# A nanobody at a helix and strand surface of a monooxygenase

An arginine projects from a helix of the antibiotic biosynthesis monooxygenase of a Phycisphaerales bacterium, offering both a positive charge and an aliphatic stem. Beside it, hydrophobic residues from helices and strands line the site for a 114-residue nanobody. Every structure and outcome here is computed, with no laboratory measurement behind it.

Target sequence: MPAAFDFMAPSVSLHLRIRLAPGRRDDFFAFLREAIPFYESPGGIRIELLANSADDHRFIEVVHYATERAYELDQKRVSDDPTMKQFLARWRSFLAEPPIVETYRRHTT

Starting nanobody: QVQLVESGGGLVQVGGSLRLSCVVSGSFFIFSAMGWYRQAPGKRREMVADIIFGDFKDYAGSVKGRFTISRDNAKKTSYLQMNNVKPEDTGVYYCRLYASDSYWGQGTQVTVSS

In silico complex, binder last:
């Protein structure tokens, strides 16, 4: 059996809305191929990349956390892990501006 | 809702130091980027510094080496340490939270005098 979390119903989702600096698209995609395995490595994390239909330098990185626990552990990793900080510095270098971030939690109605 | 309140502005002599604070009230997201901007009379608001999650910092060239941005997530606060200030640093300083809506503080005046 695959040892994957059920990401059809994540507990927390981050939306990182970004705009890439001119000429940085291909380098950014190469970076993500390296970085996403690291971002997802603790488990309970899955990342999708959404491309804006009208602007080929605008994207949303959607970070799905299967559980609140996975989200809490990743917050700690962002604060404490030097390797994560190095990836985030490289990530920021591709952006024309700081990201717009929103956090969503599953809501029952 | 989200509100940002700057403090710490005032009169400072050329070559002096000043620390600005920006407290976020309401919802705060540890992954949000924060920034500081300034506006001198008759000029457009310009970026001074920003900080993303994981503490990577970026600065306008005119302040690099003199100003330092930082954040304290437990206190929901961003700081701008201004050292070796120059007359050109005079203006209203605004903090920003980078979210889908534009969240700006009301500003704090910094006046550099000789």
């Amino acid at each position: 059996m695959p040892a994957a979390f059920d990401f059809m119903a994540p507990s927390v989702s981050l939306h990182l809305r970004i705009r890439l600096a001119p000429g940085r698209r291909d380098d950014f995609f190469a970076f993500l191929r390296e970085a996403i395995p690291f971002y997802e490595s603790p488990g309970g994390i899955r990342i999708e990349l959404l491309a804006n239909s009208a602007d080929d330098h605008r994207f949303i990185e959607v970070v799905h956390y299967a559980t609140e626990r996975a989200y809490e552990l990743d917050q700690k990793r962002v604060s404490d892990d030097p390797t994560m900080k190095q990836f985030l510095a490289r990530w920021r270098s591709f952006l024309a501006e700081p990201p717009i971030v929103e956090t969503y939690r599953r809501h029952t109605t | 809702q989200v509100q940002l309140v700057e403090s710490g502005g005032g009169l400072v002599q050329v070559g002096g130091s000043l620390r600005l604070s920006c407290v976020v009230s309401g919802s705060f997201f540890i992954f949000s980027a924060m920034g500081w901007y300034r506006q001198a009379p008759g000029k457009r608001r310009e970026m001074v510094a920003d900080i993303i999650f994981g503490d990577f910092k970026d600065y306008a060239g005119s302040v690099k080496g003199r100003f330092t941005i930082s954040r304290d997530n437990a206190k929901k606060t961003s700081y701008l340490q201004m050292n070796n200030v120059k007359p050109e640093d005079t203006g209203v300083y605004y903090c920003r939270l980078y979210a889908s809506d534009s969240y700006w503080g009301q500003g704090t005046q910094v006046t550099v005098s000789s």

Numbering runs sequentially along each chain and follows no antibody scheme. Initially, the binder's CDR1 loop sets Phe31 among target Leu14, Tyr71, Gln75 and Val78. CDR2 flanks target Arg92 with Asp50 and Asp58, while CDR3 meets target Pro98, Ile100 and Glu102. Each step makes replacements in the binder and is compared with the incumbent, the best design so far.

## 1. Phe31 to Leu, Tyr98 to Gly

According to the prediction, the variant with Phe31 to Leu and Tyr98 to Gly binds far worse than the incumbent. Phe31 loses its ring, as does Tyr98, which rests against target Pro98 and Ile100. The variant cannot be placed reliably, perhaps because two hydrophobic supports weaken together.

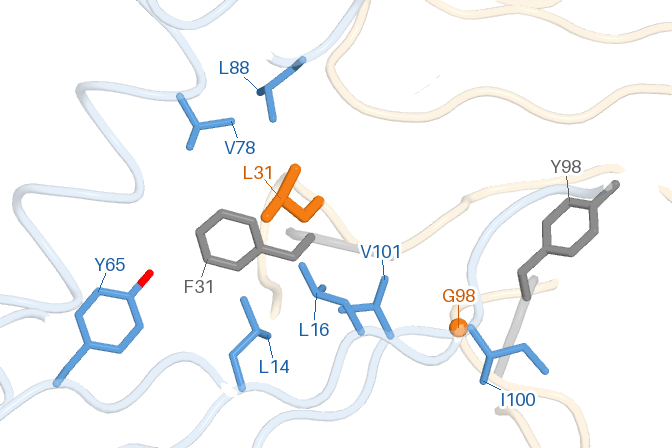
Phe31 to Leu and Tyr98 to Gly near target Leu14, Val78 and Ile100, with old side chains gray, new ones orange and target residues blue. Throughout, dashed lines are the polar contacts of just the one model drawn; the text counts only contacts that most of the models share.

## 2. Phe31 to Leu, Phe56 to Ser, Ser100 to Trp

Phe31 to Leu, Phe56 to Ser and Ser100 to Trp bring a steep decline in predicted affinity. In the incumbent, Phe56 covers target Ala89 and Arg92, and Ser100 hydrogen-bonds to target Glu102. The variant sheds aromatic surface in CDR1 and CDR2 and adds bulk at a polar contact, but its placement is too uncertain to apportion blame.

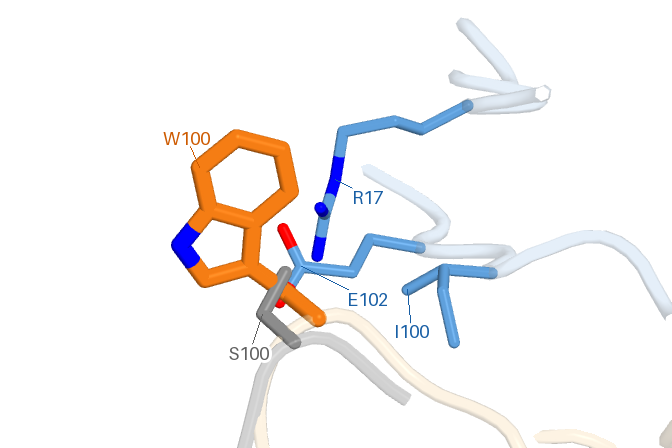
Ser100 to Trp near target Arg17, Ile100 and Glu102, with the variant laid onto the earlier pose.

## 3. Ala99 to Pro, Ser100 to Leu

Incorporating Ala99 to Pro and Ser100 to Leu is expected to reduce affinity sharply. Ala99 only grazes target Ile100, but proline constrains the CDR3 backbone, and leucine lacks the hydroxyl that serine offers target Glu102. Either could explain why no dependable binding arrangement emerges.

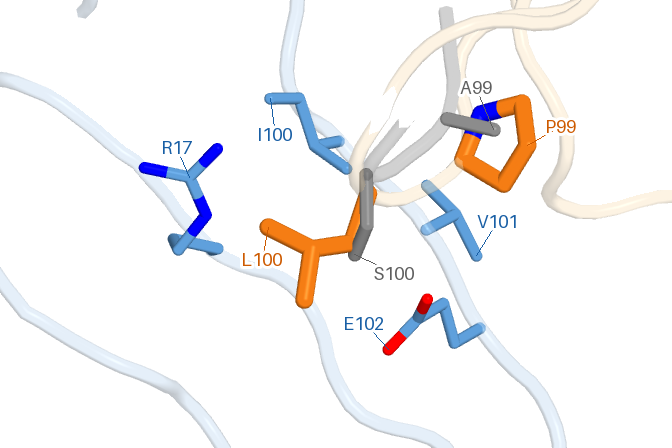
Ala99 to Pro and Ser100 to Leu beside target Ile100, Val101 and Glu102.

## 4. Asp58 to Val, Ala99 to Lys

Against the target, Asp58 to Val with Ala99 to Lys makes for a better predicted binder. Position 58 trades its salt bridge with target Arg92 for nonpolar contact, while Asp50 still pairs with that charge. Lys99 forms a salt bridge with target Glu102, and neighboring Ser100 adds a backbone hydrogen bond and closer packing there. A firmer hold on this strand may account for the gain, though neither replacement is tested alone. Both enter the incumbent.

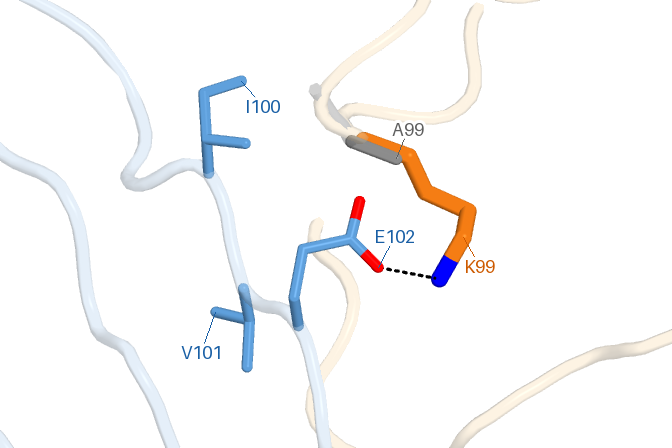
Ala99 to Lys beside target Ile100, Val101 and Glu102.

## 5. Ala33 to Leu, Phe53 to Trp

With Ala33 to Leu and Phe53 to Trp applied, modelled binding is greatly reduced. Ala33 lies at the edge of target Pro98 and Pro99, and Phe53 nestles against target Val78, Leu88 and Trp91. Enlarging both may overfill the interface, although the variant yields no trustworthy pose to confirm this.

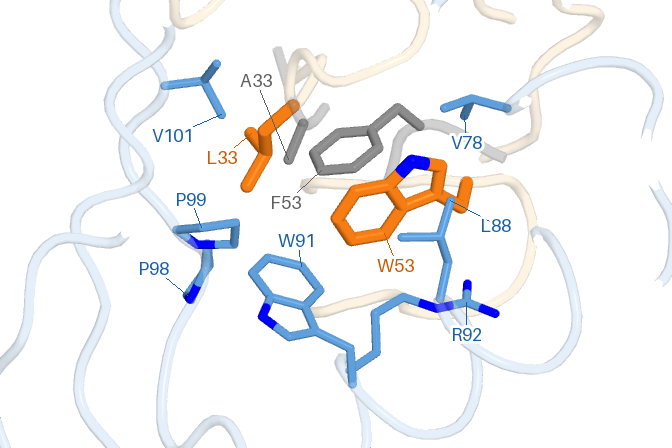
Ala33 to Leu and Phe53 to Trp near target Val78, Leu88, Trp91, Pro98 and Pro99.

## 6. Phe31 to Leu, Phe56 to His

The binder bearing Phe31 to Leu and Phe56 to His falls far below the incumbent in the prediction. Leu31 keeps target Val78 but loses Leu14, Tyr71 and Gln75. His56 keeps target Arg92 but loses Ala89. Leucine is hydrophobic, yet apparently lacks the reach and flat face needed to span this pocket.

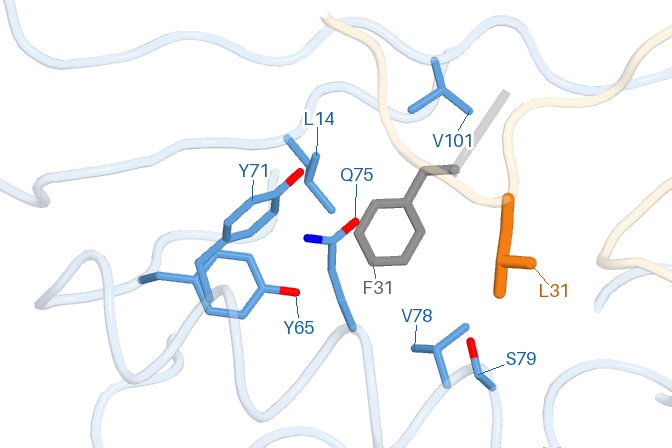
Phe31 to Leu among target Leu14, Tyr71, Gln75 and Val78.

## 7. Phe31 to Leu, Gly54 to Asp

The variant with Phe31 to Leu and Gly54 to Asp is predicted to bind much worse. Leu31 again holds only target Val78. Gly54 skims target Val78, Lys85 and Leu88, but aspartate finds no lasting partner, despite the nearby lysine. Binder Phe29 gains target Tyr71, while the salt bridge from Asp50 to target Arg92 and packing by Ile52 and Val58 are lost, suggesting that CDR2 sits less well.

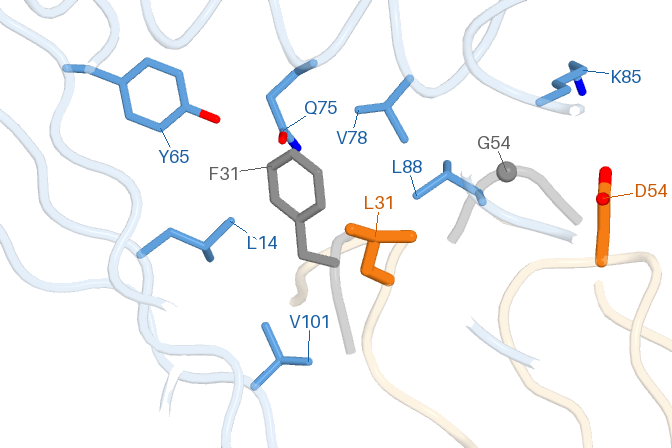
Phe31 to Leu and Gly54 to Asp near target Leu14, Val78, Lys85 and Leu88.

## 8. Phe31 to Gly, Tyr98 to Gly, Lys99 to Leu

Phe31 to Gly, Tyr98 to Gly and Lys99 to Leu produce a large drop in computed affinity. Neither glycine keeps a steady hold on the target, and the salt bridge to target Glu102 disappears. The nanobody adopts a different pose, with Leu99 against target Arg33, so the removed side chains probably help fix its orientation.

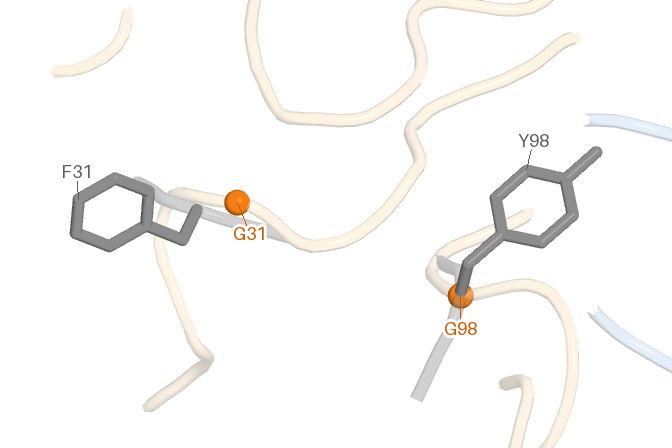
Phe31 to Gly and Tyr98 to Gly, with the old binder laid onto the new pose and no target residue close enough to draw.

## 9. Ala33 to Met, Asp50 to Glu

Introducing Ala33 to Met and Asp50 to Glu is expected to weaken binding severely. Met33 gains packing with target Pro98 and Pro99, and Glu50 preserves the bridge to target Arg92 while losing Pro98. Elsewhere, Ile30 leaves target Gln75, Val58 leaves target Arg92, and Lys99 loses its bridge. The longer side chains may prop the surfaces apart.

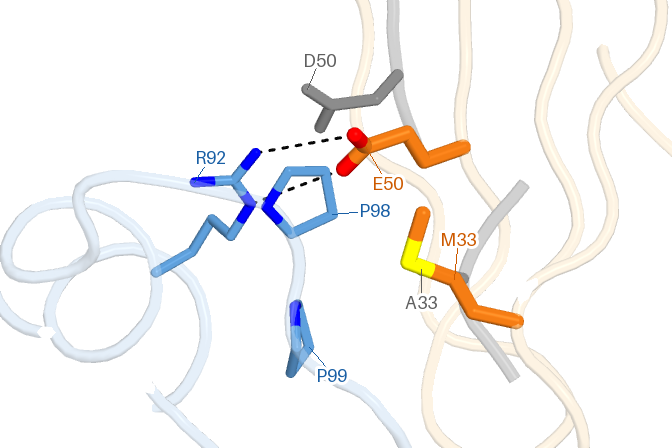
Ala33 to Met and Asp50 to Glu beside target Arg92, Pro98 and Pro99.

## 10. Ser32 to Asn, Asp50 to Tyr, Asp55 to Asn

Ser32 to Asn, Asp50 to Tyr and Asp55 to Asn make for a far poorer predicted binder. Asn32, like serine, scarcely reaches target Val101, and Asn55 loses a marginal contact with target Lys85. Tyr50 retains target Pro98 but cannot form the salt bridge, plausibly leaving target Arg92 without a countercharge. Phe53 and Phe56 gain some packing, but Ile52 leaves target Trp91 and CDR3 loses polar links to target Glu102.

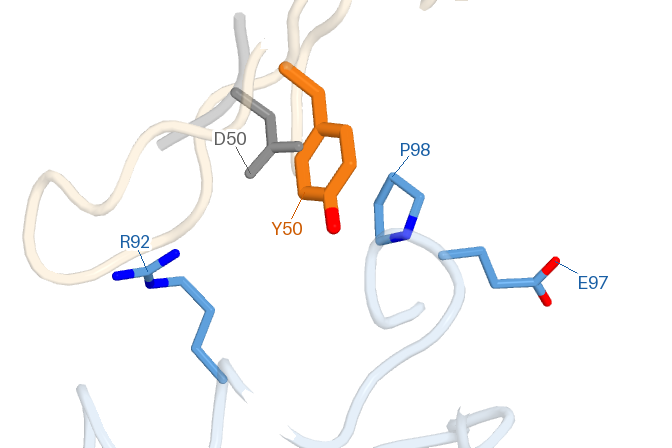
Asp50 to Tyr near target Arg92, Glu97 and Pro98.

## 11. Gly54 to Phe, Tyr98 to Val, Lys99 to Glu

With Gly54 to Phe, Tyr98 to Val and Lys99 to Glu in place, predicted binding is much reduced. Phe54 settles against target Lys85 and Leu88, but Val98 fails to replace the tyrosine's contacts. Glu99, now charged like target Glu102, pairs with target Arg105 instead. The pose shifts, and new contacts from Ile30 and Phe53 evidently do not compensate for Asp50 leaving target Arg92 and Pro98.

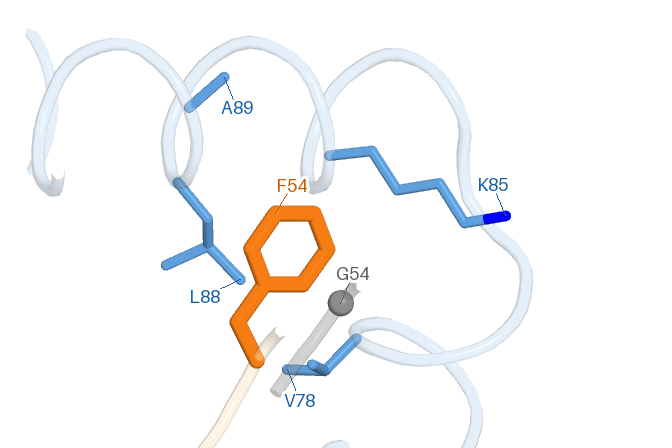
Gly54 to Phe near target Val78, Lys85, Leu88 and Ala89.

## 12. Gly54 to Phe, Ser100 to Tyr

The binder carrying Gly54 to Phe and Ser100 to Tyr badly underperforms the incumbent in the model. Phe54 now meets target Val78 and Ser79. Tyr100 lies against target Arg17 and Glu102 but forfeits serine's hydrogen bonds. The added rings seem to displace established contacts, since Ile30, Phe31 and Tyr98 lose target Gln75, Leu14 and Ile100, respectively.

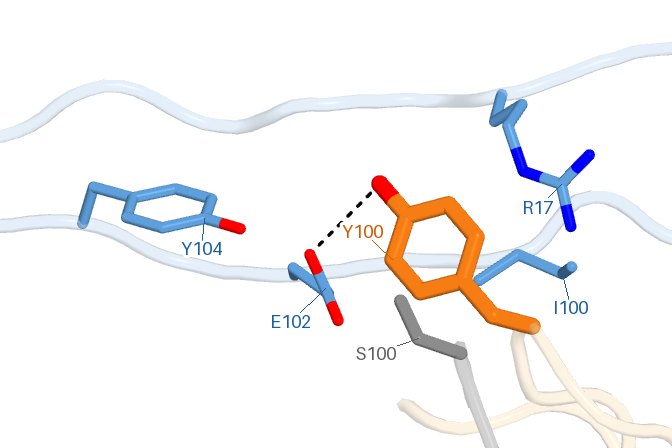
Ser100 to Tyr near target Arg17, Ile100, Glu102 and Tyr104.

## 13. Phe31 to Tyr, Ser32 to Trp

According to the prediction, the variant with Phe31 to Tyr and Ser32 to Trp binds better than the incumbent. Tyr31 preserves the phenylalanine's contacts and extends to target Val101. Trp32 hydrogen-bonds to the backbone of that valine, which serine hardly reaches. This grip on the strand apparently outweighs the loss of the Lys99 salt bridge and of Ser100's backbone bond and packing at target Glu102. Both replacements are carried forward.

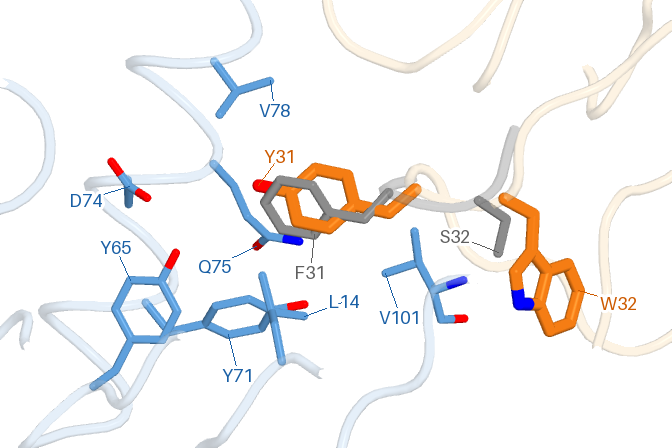
Phe31 to Tyr and Ser32 to Trp near target Leu14, Tyr71, Asp74, Val78 and Val101.

## 14. Gly54 to Leu, Phe56 to His

Gly54 to Leu and Phe56 to His lead to a large decline in predicted affinity. Leu54 touches target Ser79, and His56 retains target Ala89 and Arg92. Asp55 gains a bridge to target Lys85, while Phe29 loses target Thr103. These modest changes do not explain so large a fall. The loop may need glycine's flexibility, or the more polar histidine may suit the helix poorly.

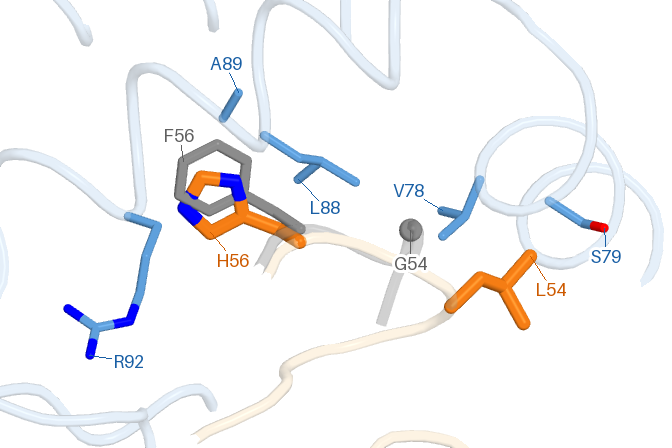
Gly54 to Leu and Phe56 to His near target Val78, Ser79, Ala89 and Arg92.

## 15. Phe29 to Asn, Ile52 to Asp, Phe53 to Met

Incorporating Phe29 to Asn, Ile52 to Asp and Phe53 to Met is expected to raise affinity. Asn29 exchanges packing against target Val101 and Thr103 for a hydrogen bond to the threonine. Asp52 leaves target Trp91 but stays against Arg92, with compatible charge though no salt bridge. Met53 keeps target Val78 and Trp91, releasing Leu16 and Leu88.

Although Val58 leaves target Arg92, Ile30 gains target Val78, Tyr31 hydrogen-bonds to target Asp74, and Trp32 presses against target Val101. Less bulky neighbors may let CDR1 settle more closely. All three replacements join the incumbent.

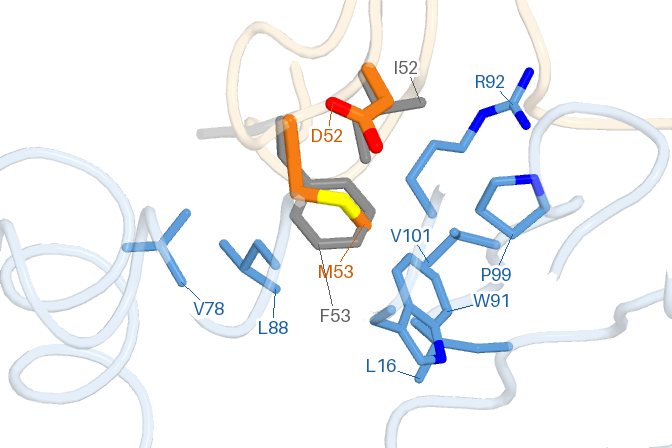
Ile52 to Asp and Phe53 to Met near target Val78, Leu88, Trp91 and Arg92.

## 16. Ile30 to Tyr, Asp55 to Gln

Against the target, Ile30 to Tyr with Asp55 to Gln makes for a worse predicted binder. Tyr30 keeps target Gln75 and Val78, adding Ser79 and a backbone hydrogen bond to Gln75. Neutral Gln55 loses the bridge to target Lys85. Tyr31 trades target Tyr71 and Gln75 for packing with Leu16 and Asp74, and Ala33 leaves target Pro98. Either the lost charge or the rearranged CDR1 could be responsible.

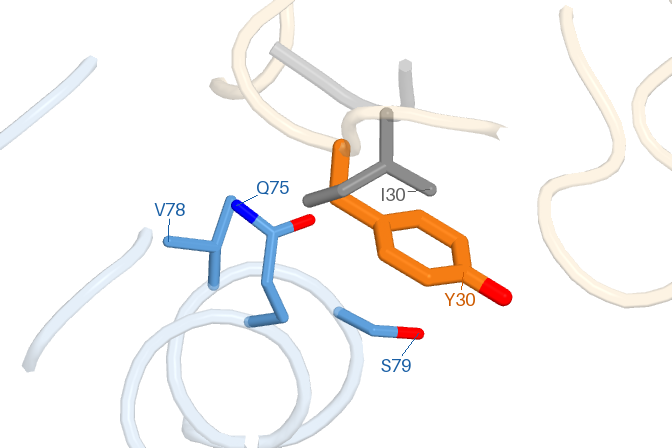
Ile30 to Tyr beside target Gln75, Val78 and Ser79.

## What the predictions favor

The best design is that of step 15, which also carries the replacements of steps 4 and 13. It is predicted to bind far better than the starting nanobody, with a confidently modelled interface.

Final nanobody: QVQLVESGGGLVQVGGSLRLSCVVSGSFNIYWAMGWYRQAPGKRREMVADIDMGDFKVYAGSVKGRFTISRDNAKKTSYLQMNNVKPEDTGVYYCRLYKSDSYWGQGTQVTVSS

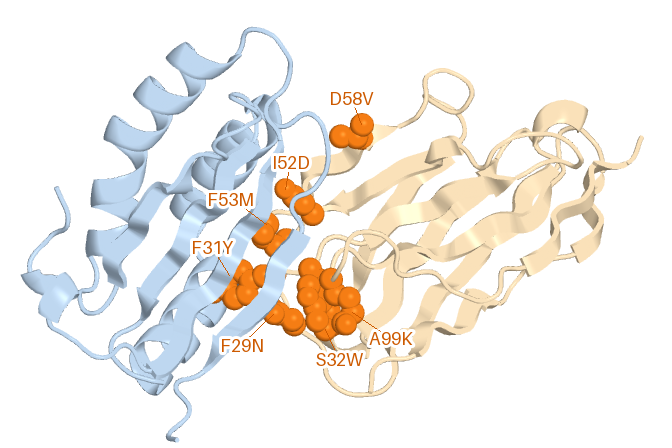
The final complex, with the target pale blue, the binder pale orange and side chains that differ from the start as orange spheres.

Because every step combines replacements, individual preferences remain inferences. In CDR1, the predictions favor an aromatic residue at binder position 31, where tyrosine spans the pocket from target Leu14 to Val78 and bonds to Asp74. Trp32 and Asn29 supply hydrogen bonds to target Val101 and Thr103.

In CDR2, they favor the short, acidic Asp50 at target Arg92, supported by Asp52 and the ring of Phe56. Flexible, hydrophobic Met53 suits target Val78 and Trp91, and Asp55 complements target Lys85. In CDR3, Tyr98 covers target Pro98 and Ile100 and makes a backbone hydrogen bond with Val101, while binder Asp101 pairs with target Arg17.

The predictions disfavor removing the rings at binder positions 31, 56 and 98, and enlarging Ala33, Asp50, Gly54 or Ser100. Added bulk often wins a local contact while others vanish, so this target appears to want aromatic anchors with compact neighbors and well-placed polar partners.